The starting design was a 127-residue nanobody directed against human pleckstrin homology-like domain family B member 1 (PHLDB1).

Target sequence: SKVCRGYLVKMGGKIKSWKKRWFVFDRLKRTLSYYVDKHETKLKGVIYFQAIEEVYYDHLRSAAKKRFFRFTMVTESPNPALTFCVKTHDRLYYMVAPSAEAMRIWMDVIVTGAE

Starting nanobody sequence: EVQLVESGGGLVQPGGSLRLSCAASGFDFDLYWMSWVRQAPGKGLEWIGRIYTHGSTNYNPSLKSLVTISRDNSKNTLYLQMNSLRAEDTATYYCARDITFIKNPKTGETTVYMYVWGQGTTVTVSS

Folding the sequences together gives this model.
């Protein structure tokens, strides 16, 4: 659909801790924005579709790579099975969905927006 | 245990059509992107395309006119329809659970990281 809204838990950029943010995907504006909460009064960040380079299932990607390389990323997700990643030129975003259904929806909308 | 089982391969004449199936079990199929890849004898892997959980697709541009990927989430089954087959389409065809989208900024070409695949089904295009 054209707009998708909901809470995701994300790793913070400046302070490396897991934070709950209200995400708004907007296909017309071509943005994935996130706010402090659902009232959408305090914007915390914007991810432009054209900046998105990768989207992946975190735990599956990490398992595949262990066969060839070590990773030293230290902050473990509170729910690895529900974690997906969005990589831009300058940042790797880790997001944890509240359910498997939410994860599949968010991953689908983000990737089809970024295509 | 996670399993993917391809079927529907065989001998087909040039210009013919074939539909391959991939039966998935051991995971929640409807939650994951899926891909088809193929390997011609003596060659490397070639990505065919990806299907997202809601049914939209993204294809290898060089194969786009040849193939259609679909899924039936109620049957945990992925499909590959191939038309106008040529001798160069002779290959073993694999389905895989697709875990990564990567955008090549120059070509739009997708790199696929595959963790789980089937044993494959062989398609031979020959007179």
């Amino acid at each position: 659909s054209k707009v998708c809204r909901g809470y995701l838990v994300k790793m913070g950029g400046k302070i490396k801790s897991w934070k709950k943010r209200w995400f708004v995907f907007d296909r017309l504006k071509r943005t994935l924005s996130y706010y402090v909460d659902k009232h959408e009064t305090k914007l915390k960040g914007v991810i432009y579709f054209q900046a998105i380079e990768e989207v992946y299932y975190d735990h599956l990607r990490s398992a595949a790579k262990k066969r060839f390389f070590r990773f030293t990323m230290v902050t473990e997700s509170p729910n690895p099975a529900l974690t997906f990643c969005v990589k831009t030129h300058d940042r790797l975003y880790y997001m944890v969905a509240p359910s498997a259904e939410a994860m599949r929806i968010w991953m689908d909308v983000i990737v089809t927006g970024a295509e | 245990e996670v399993q993917l089982v391809e079927s529907g391969g065989g001998l087909v004449q040039p210009g013919g059509s074939l539909r391959l199936s991939c039966a998935a079990s051991g995971f929640d199929f409807d939650l994951y992107w899926m891909s088809w890849v193929r390997q011609a004898p003596g060659k490397g892997l070639e990505w065919i395309g990806r299907i997202y959980t809601h049914g939209s697709t993204n294809y290898n541009p060089s194969l786009k006119s040849l193939v259609t990927i679909s899924r039936d989430n109620s049957k945990n089954t992925l499909y590959l329809q191939m038309n106008s087959l040529r001798a160069e389409d002779t290959a073993t065809y694999y389905c895989a659970r697709d875990i990564t989208f990567i955008k090549n900024p120059k070509t739009g070409e997708t790199t696929v990281y595959m963790y789980v695949w089937g044993q494959g089904t062989t398609v031979t295009v020959s007179s």

Residues are numbered sequentially along each chain shown, not by an antibody convention. All structures and outcomes described here were computed, and none was measured in an experiment.

The nanobody lay across a target strand (E53 to Y57) and a neighboring helix bearing R104, M107, D108 and V111. Its CDR3 ran along the strand, with binder I99, F101 and K103 forming main-chain hydrogen bonds to target Y57, V55 and E53, respectively. In CDR1, W33 reached both strand and helix, while L31 and Y32 also met target Y57. The CDR2 residues Y52, T53 and H54 faced the helix and target E115 just beyond it. Each trial was built on, and compared with, the best design up to that point, termed the parent. All substitutions were in the binder.

## Trial 1: W33L+Y115E

In short, W33L+Y115E was predicted to weaken binding. In the parent, binder W33 rested against target V55, Y57, M107 and V111 and hydrogen-bonded to Y57 and D108, while binder Y115 lay against target A63 and A64. The variant could not be placed reliably on the target. Leucine lacks the broad ring and side-chain hydrogen-bond donor of tryptophan and may have filled this site poorly, but its effect could not be separated from that of Y115E. Neither substitution was kept.

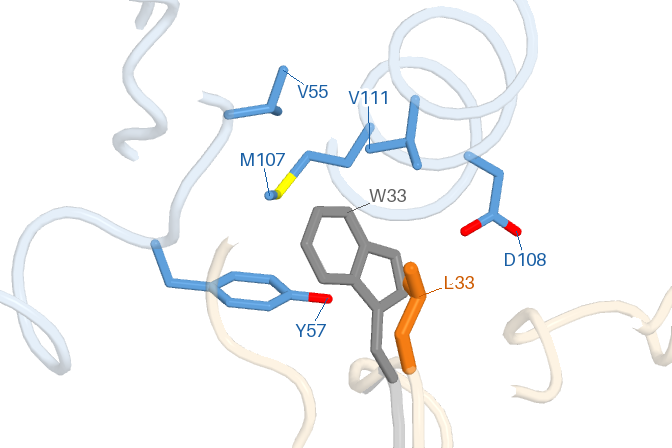
Binder W33L beside target V55, Y57, M107, D108 and V111, with the old side chain in gray, the new one in orange and target residues in blue. Only one of the repeated predictions is pictured each time, with dashes for its possible hydrogen bonds; some don't hold up in repeat predictions, and the text doesn't count them.

## Trial 2: H54R+Y115D

Applied to the parent, H54R+Y115D slightly favored predicted binding. Binder R54 retained the backbone hydrogen bond that histidine had made to target D108, and its longer side chain reached target I105. Binder D115 gave up the tyrosine's contacts with target A63 and A64 and only grazed L60. Elsewhere, binder D30 gained a backbone hydrogen bond to target R104 while binder T53 lost a hydrogen bond to it, and binder L31 and I99 settled against target M103 and Y57, respectively. Arginine may suit the acidic surroundings of target D108, although neither substitution was tested alone. Both were carried forward.

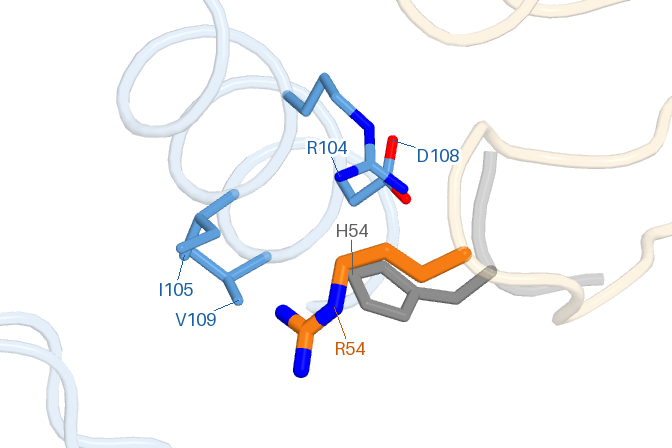
Binder H54R with target R104, I105, D108 and V109.

## Trial 3: T100Y

With T100Y, computed binding went down slightly. Threonine had leaned on target Y56, and tyrosine kept that contact while also touching and hydrogen-bonding to target E54. Binder Y32 and I99 gained contact with target H59, and binder D30 exchanged its backbone hydrogen bond to target R104 for a salt bridge. However, binder L31 lost its backbone hydrogen bond to target Y57 and its contact with M103. The disturbance in CDR1 may have outweighed the local gains, and the parent was retained.

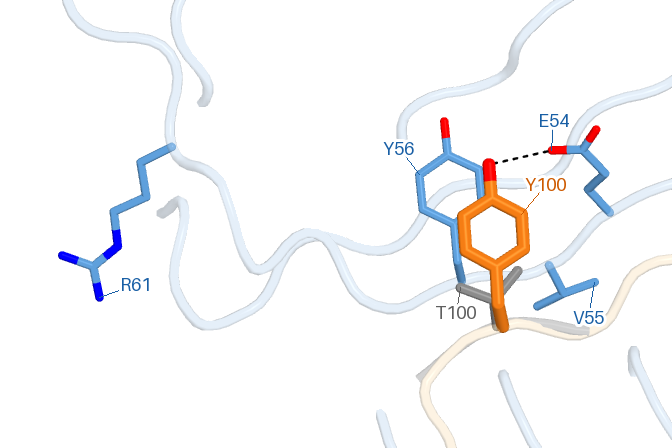
Binder T100Y with target E54, V55, Y56 and R61.

## Trial 4: I99N

The prediction for I99N, in brief, was much weaker binding. Binder I99 had paired with the main chain of target Y57 and laid its side chain against Y57 and L60. No dependable arrangement of the complex emerged with asparagine. A polar amide is probably a poor partner for those aromatic and aliphatic side chains, and losing their support may also have loosened the backbone pairing. Isoleucine was kept.

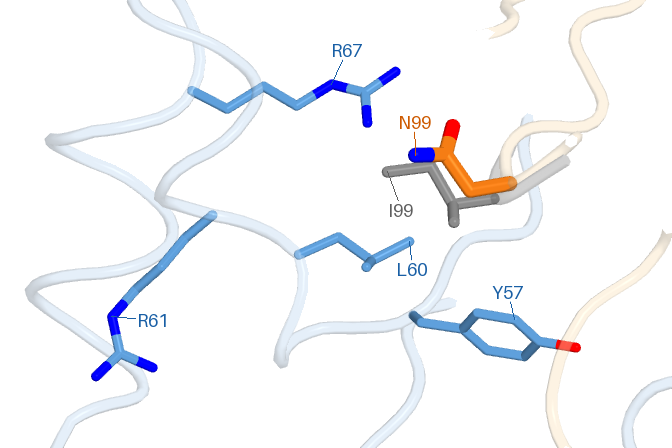
Binder I99N with target Y57, L60, R61 and R67.

## Trial 5: R54H+D115E

Introduced into the parent, R54H+D115E disfavored modelled binding. Binder R54 had contacted target I105 and D108, whereas binder D115 only brushed target L60. The variant's position on the target was too uncertain for new contacts to be assigned. Loss of the arginine may have contributed, but so may the glutamate: this sequence differed from the starting design only by Y115E, which was also present in the poorly placed variant of trial 1. The pair was discarded.

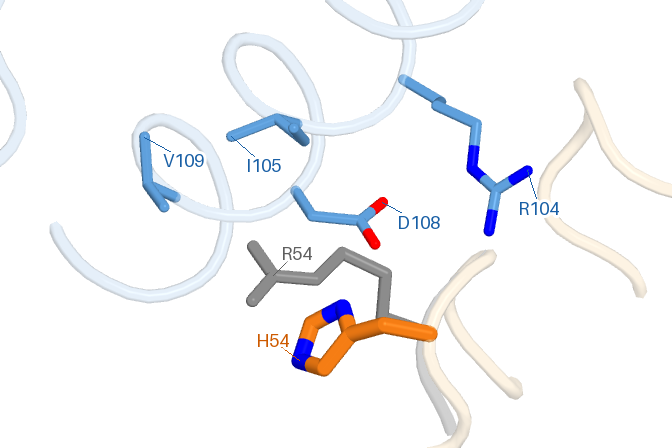
Binder R54H with target R104, I105, D108 and V109.

## Trial 6: R54H+F101L

With R54H+F101L, predicted binding fell sharply. In the parent, binder F101 paired with the backbone of target V55, and its ring lay among target V55, V111, A114 and E115, spanning strand and helix. The variant, which also lacked the arginine that had reached target I105, gave no well-defined complex. The drop exceeded that in trial 5, which shared R54H, suggesting that leucine was too small to replace the ring, although F101L was not examined alone. The parent was unchanged.

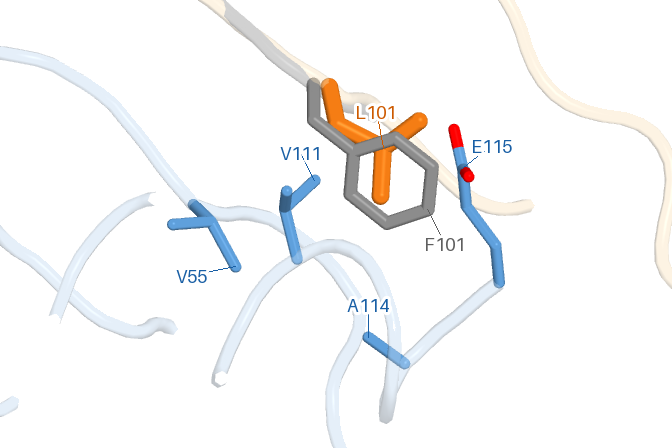
Binder F101L with target V55, V111, A114 and E115.

## Trial 7: V112W

Put briefly, V112W was expected to strengthen binding greatly. Valine at this CDR3 position had made no persistent contact, whereas tryptophan extended to target V111 and E115. Binder R54 also came against target R104, while binder Y52 and N58 ceased to pack against target E115. The large ring probably enlarged the nonpolar cover that binder W33 and F101 already provided around target V111. V112W was carried forward.

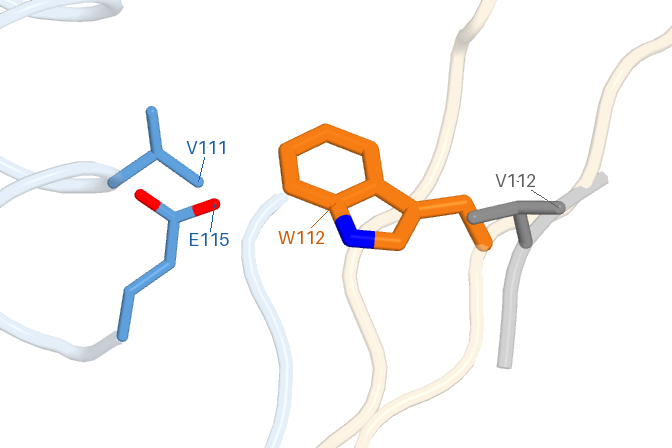
Binder V112W with target V111 and E115.

## Trial 8: T53E

Applied to the new parent, T53E strongly disfavored predicted binding. Binder T53 had fitted closely against target R104 and D108, hydrogen-bonding to the backbone of R104 and, through both side chain and backbone, to D108. With glutamate, the binding mode could not be established. A longer, negatively charged side chain would plausibly crowd the helix and repel target D108, besides removing the threonine hydroxyl. The substitution was rejected.

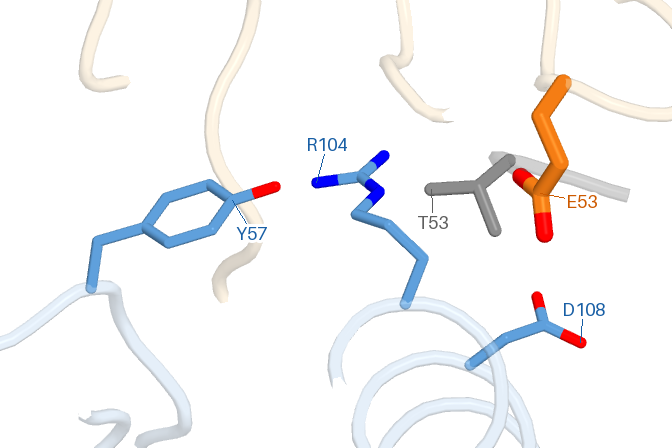
Binder T53E with target Y57, R104 and D108.

## Trial 9: I102K

With I102K, computed binding stayed about where it was. Lysine lay against target E54 as isoleucine had, and binder I99 gained a contact with target R61. Despite the nearby acidic residues, the lysine formed no salt bridge. Its aliphatic stem presumably stood in for isoleucine while its charge added little. The parent kept I102.

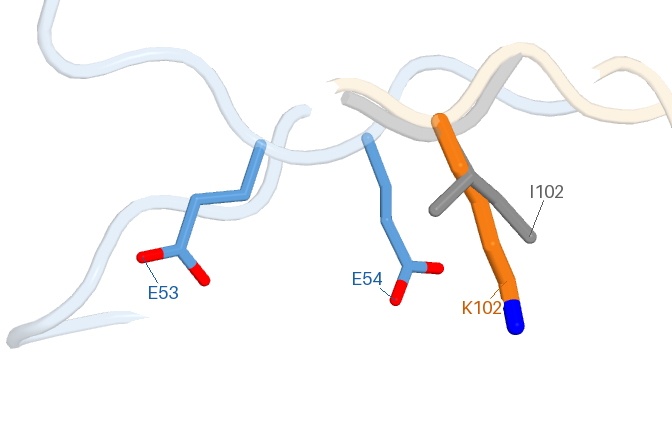
Binder I102K with target E53 and E54.

## Trial 10: Y32Q

In short, Y32Q was predicted to leave binding essentially unchanged. Tyrosine had touched target Y57 and L60, and glutamine retained only Y57. Binder I99 lost its packing against target Y57, while binder R54 gained a salt bridge to target D108. These changes may have offset each other, or the ring may have contributed little. Y32Q was not adopted.

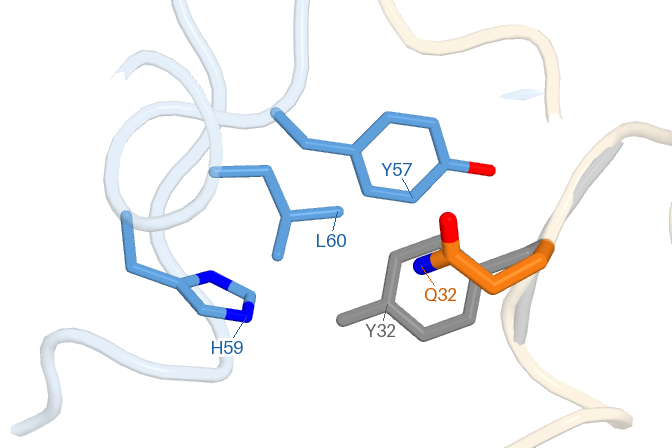
Binder Y32Q with target Y57, H59 and L60.

## Trial 11: T100R

Made in the parent, T100R favored modelled binding. Arginine preserved the threonine's contact with target Y56 and added a salt bridge to target E54. Binder Y32 lost contact with target L60, and binder R50 lost a salt bridge to target E115. Because tyrosine had also reached target E54 in trial 3 without benefit, the gain probably reflected charge pairing more than added size. T100R was carried forward.

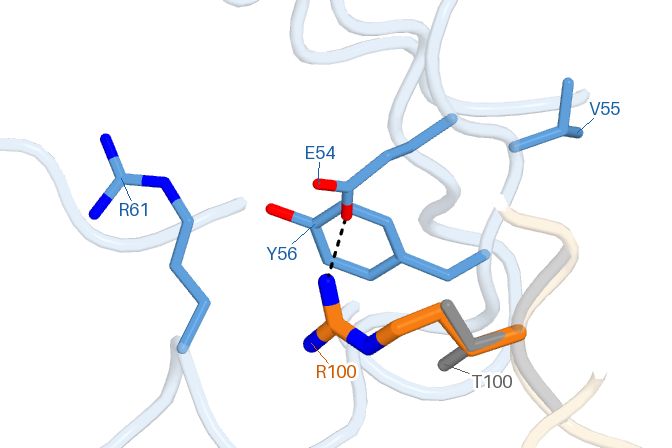
Binder T100R with target E54, V55, Y56 and R61.

## Trial 12: Y52V

With Y52V, expected binding held roughly steady. Tyrosine had covered target V111 and T112 and hydrogen-bonded to E115, whereas valine touched target D108 instead. Binder L31 and W112 lost contact with target A100 and E115, respectively, and binder T53 lost its hydrogen bond to the backbone of target R104. Binder R50 regained its salt bridge to target E115. The contacts did not readily explain why these losses cost so little. The parent kept Y52.

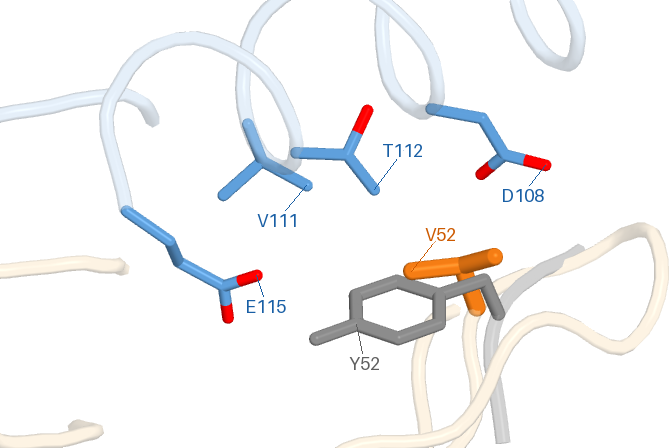
Binder Y52V with target D108, V111, T112 and E115.

## Trial 13: N58R

The prediction for N58R, in brief, was no appreciable change in binding. Asparagine had scarcely reached target E115, whereas arginine formed a salt bridge with it, as did binder R50. Binder L31 gained contact with target L82, but binder W112 no longer lay against target E115. Several binder side chains may have been competing for this glutamate, so that one interaction replaced another. N58R was not retained.

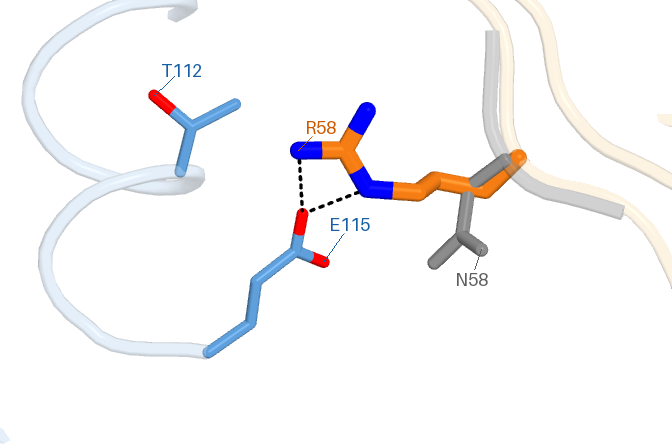
Binder N58R with target T112 and E115.

## Trial 14: R100Y

Applied to the parent, R100Y disfavored predicted binding. Tyrosine contacted target E54, Y56, A64 and K65 and hydrogen-bonded to E54 and K65, but the arginine's salt bridge to E54 was gone. Binder W33 and I102 lost contact with target V55 and E54, respectively. Gains between binder L31, Y32 and R50 and target L82, L60 and E115, respectively, did not compensate. Together with trials 3 and 11, this suggested that a positive charge at binder position 100 mattered more than a broad footprint. Arginine was kept.

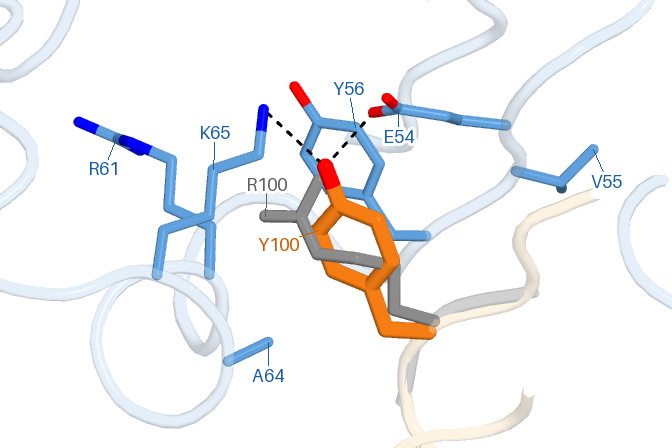
Binder R100Y with target E54, V55, Y56, R61, A64 and K65.

## Final design and target preferences

The best design of the series was that of trial 11, carrying H54R+T100R+V112W+Y115D. It was predicted to bind far better than the starting design, and its interface was modelled with confidence.

Final nanobody sequence: EVQLVESGGGLVQPGGSLRLSCAASGFDFDLYWMSWVRQAPGKGLEWIGRIYTRGSTNYNPSLKSLVTISRDNSKNTLYLQMNSLRAEDTATYYCARDIRFIKNPKTGETTWYMDVWGQGTTVTVSS

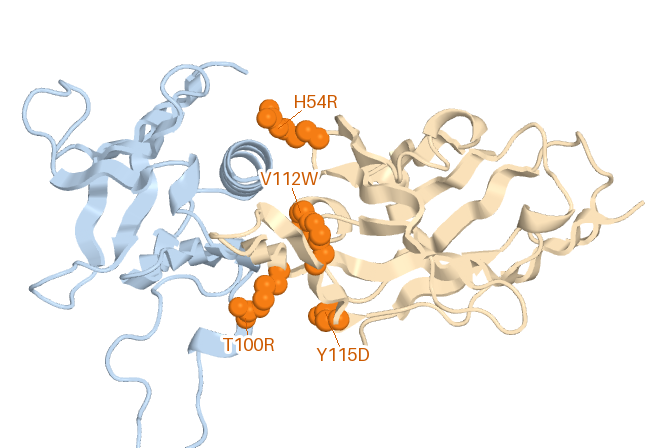
The whole final complex, with the target in pale blue, the binder in pale orange and the side chains that differ from the start as orange spheres.

The predictions favored a binder whose CDR3 backbone paired with the target strand from E53 to Y57, supported by a nonpolar side chain at binder position 99. They also favored large aromatic groups around target V111. The evidence was direct for binder W112 and only suggestive for W33 and F101, which were replaced only alongside other residues. Among polar binder positions, they favored arginine at 100, opposite target E54, and a small hydrogen-bonding threonine at 53, against target R104 and D108. Binder R54 and D115 were slightly favored as a pair, while positions 32, 52, 58 and 102 tolerated the replacements tried without benefit.

The predictions argued against an amide at binder position 99, a long acidic side chain at 53, tyrosine at 100 and, less certainly, leucine at 33 or 101 and glutamate at 115. Additional contacts were not enough in themselves, and were best judged together with what they displaced elsewhere in the interface.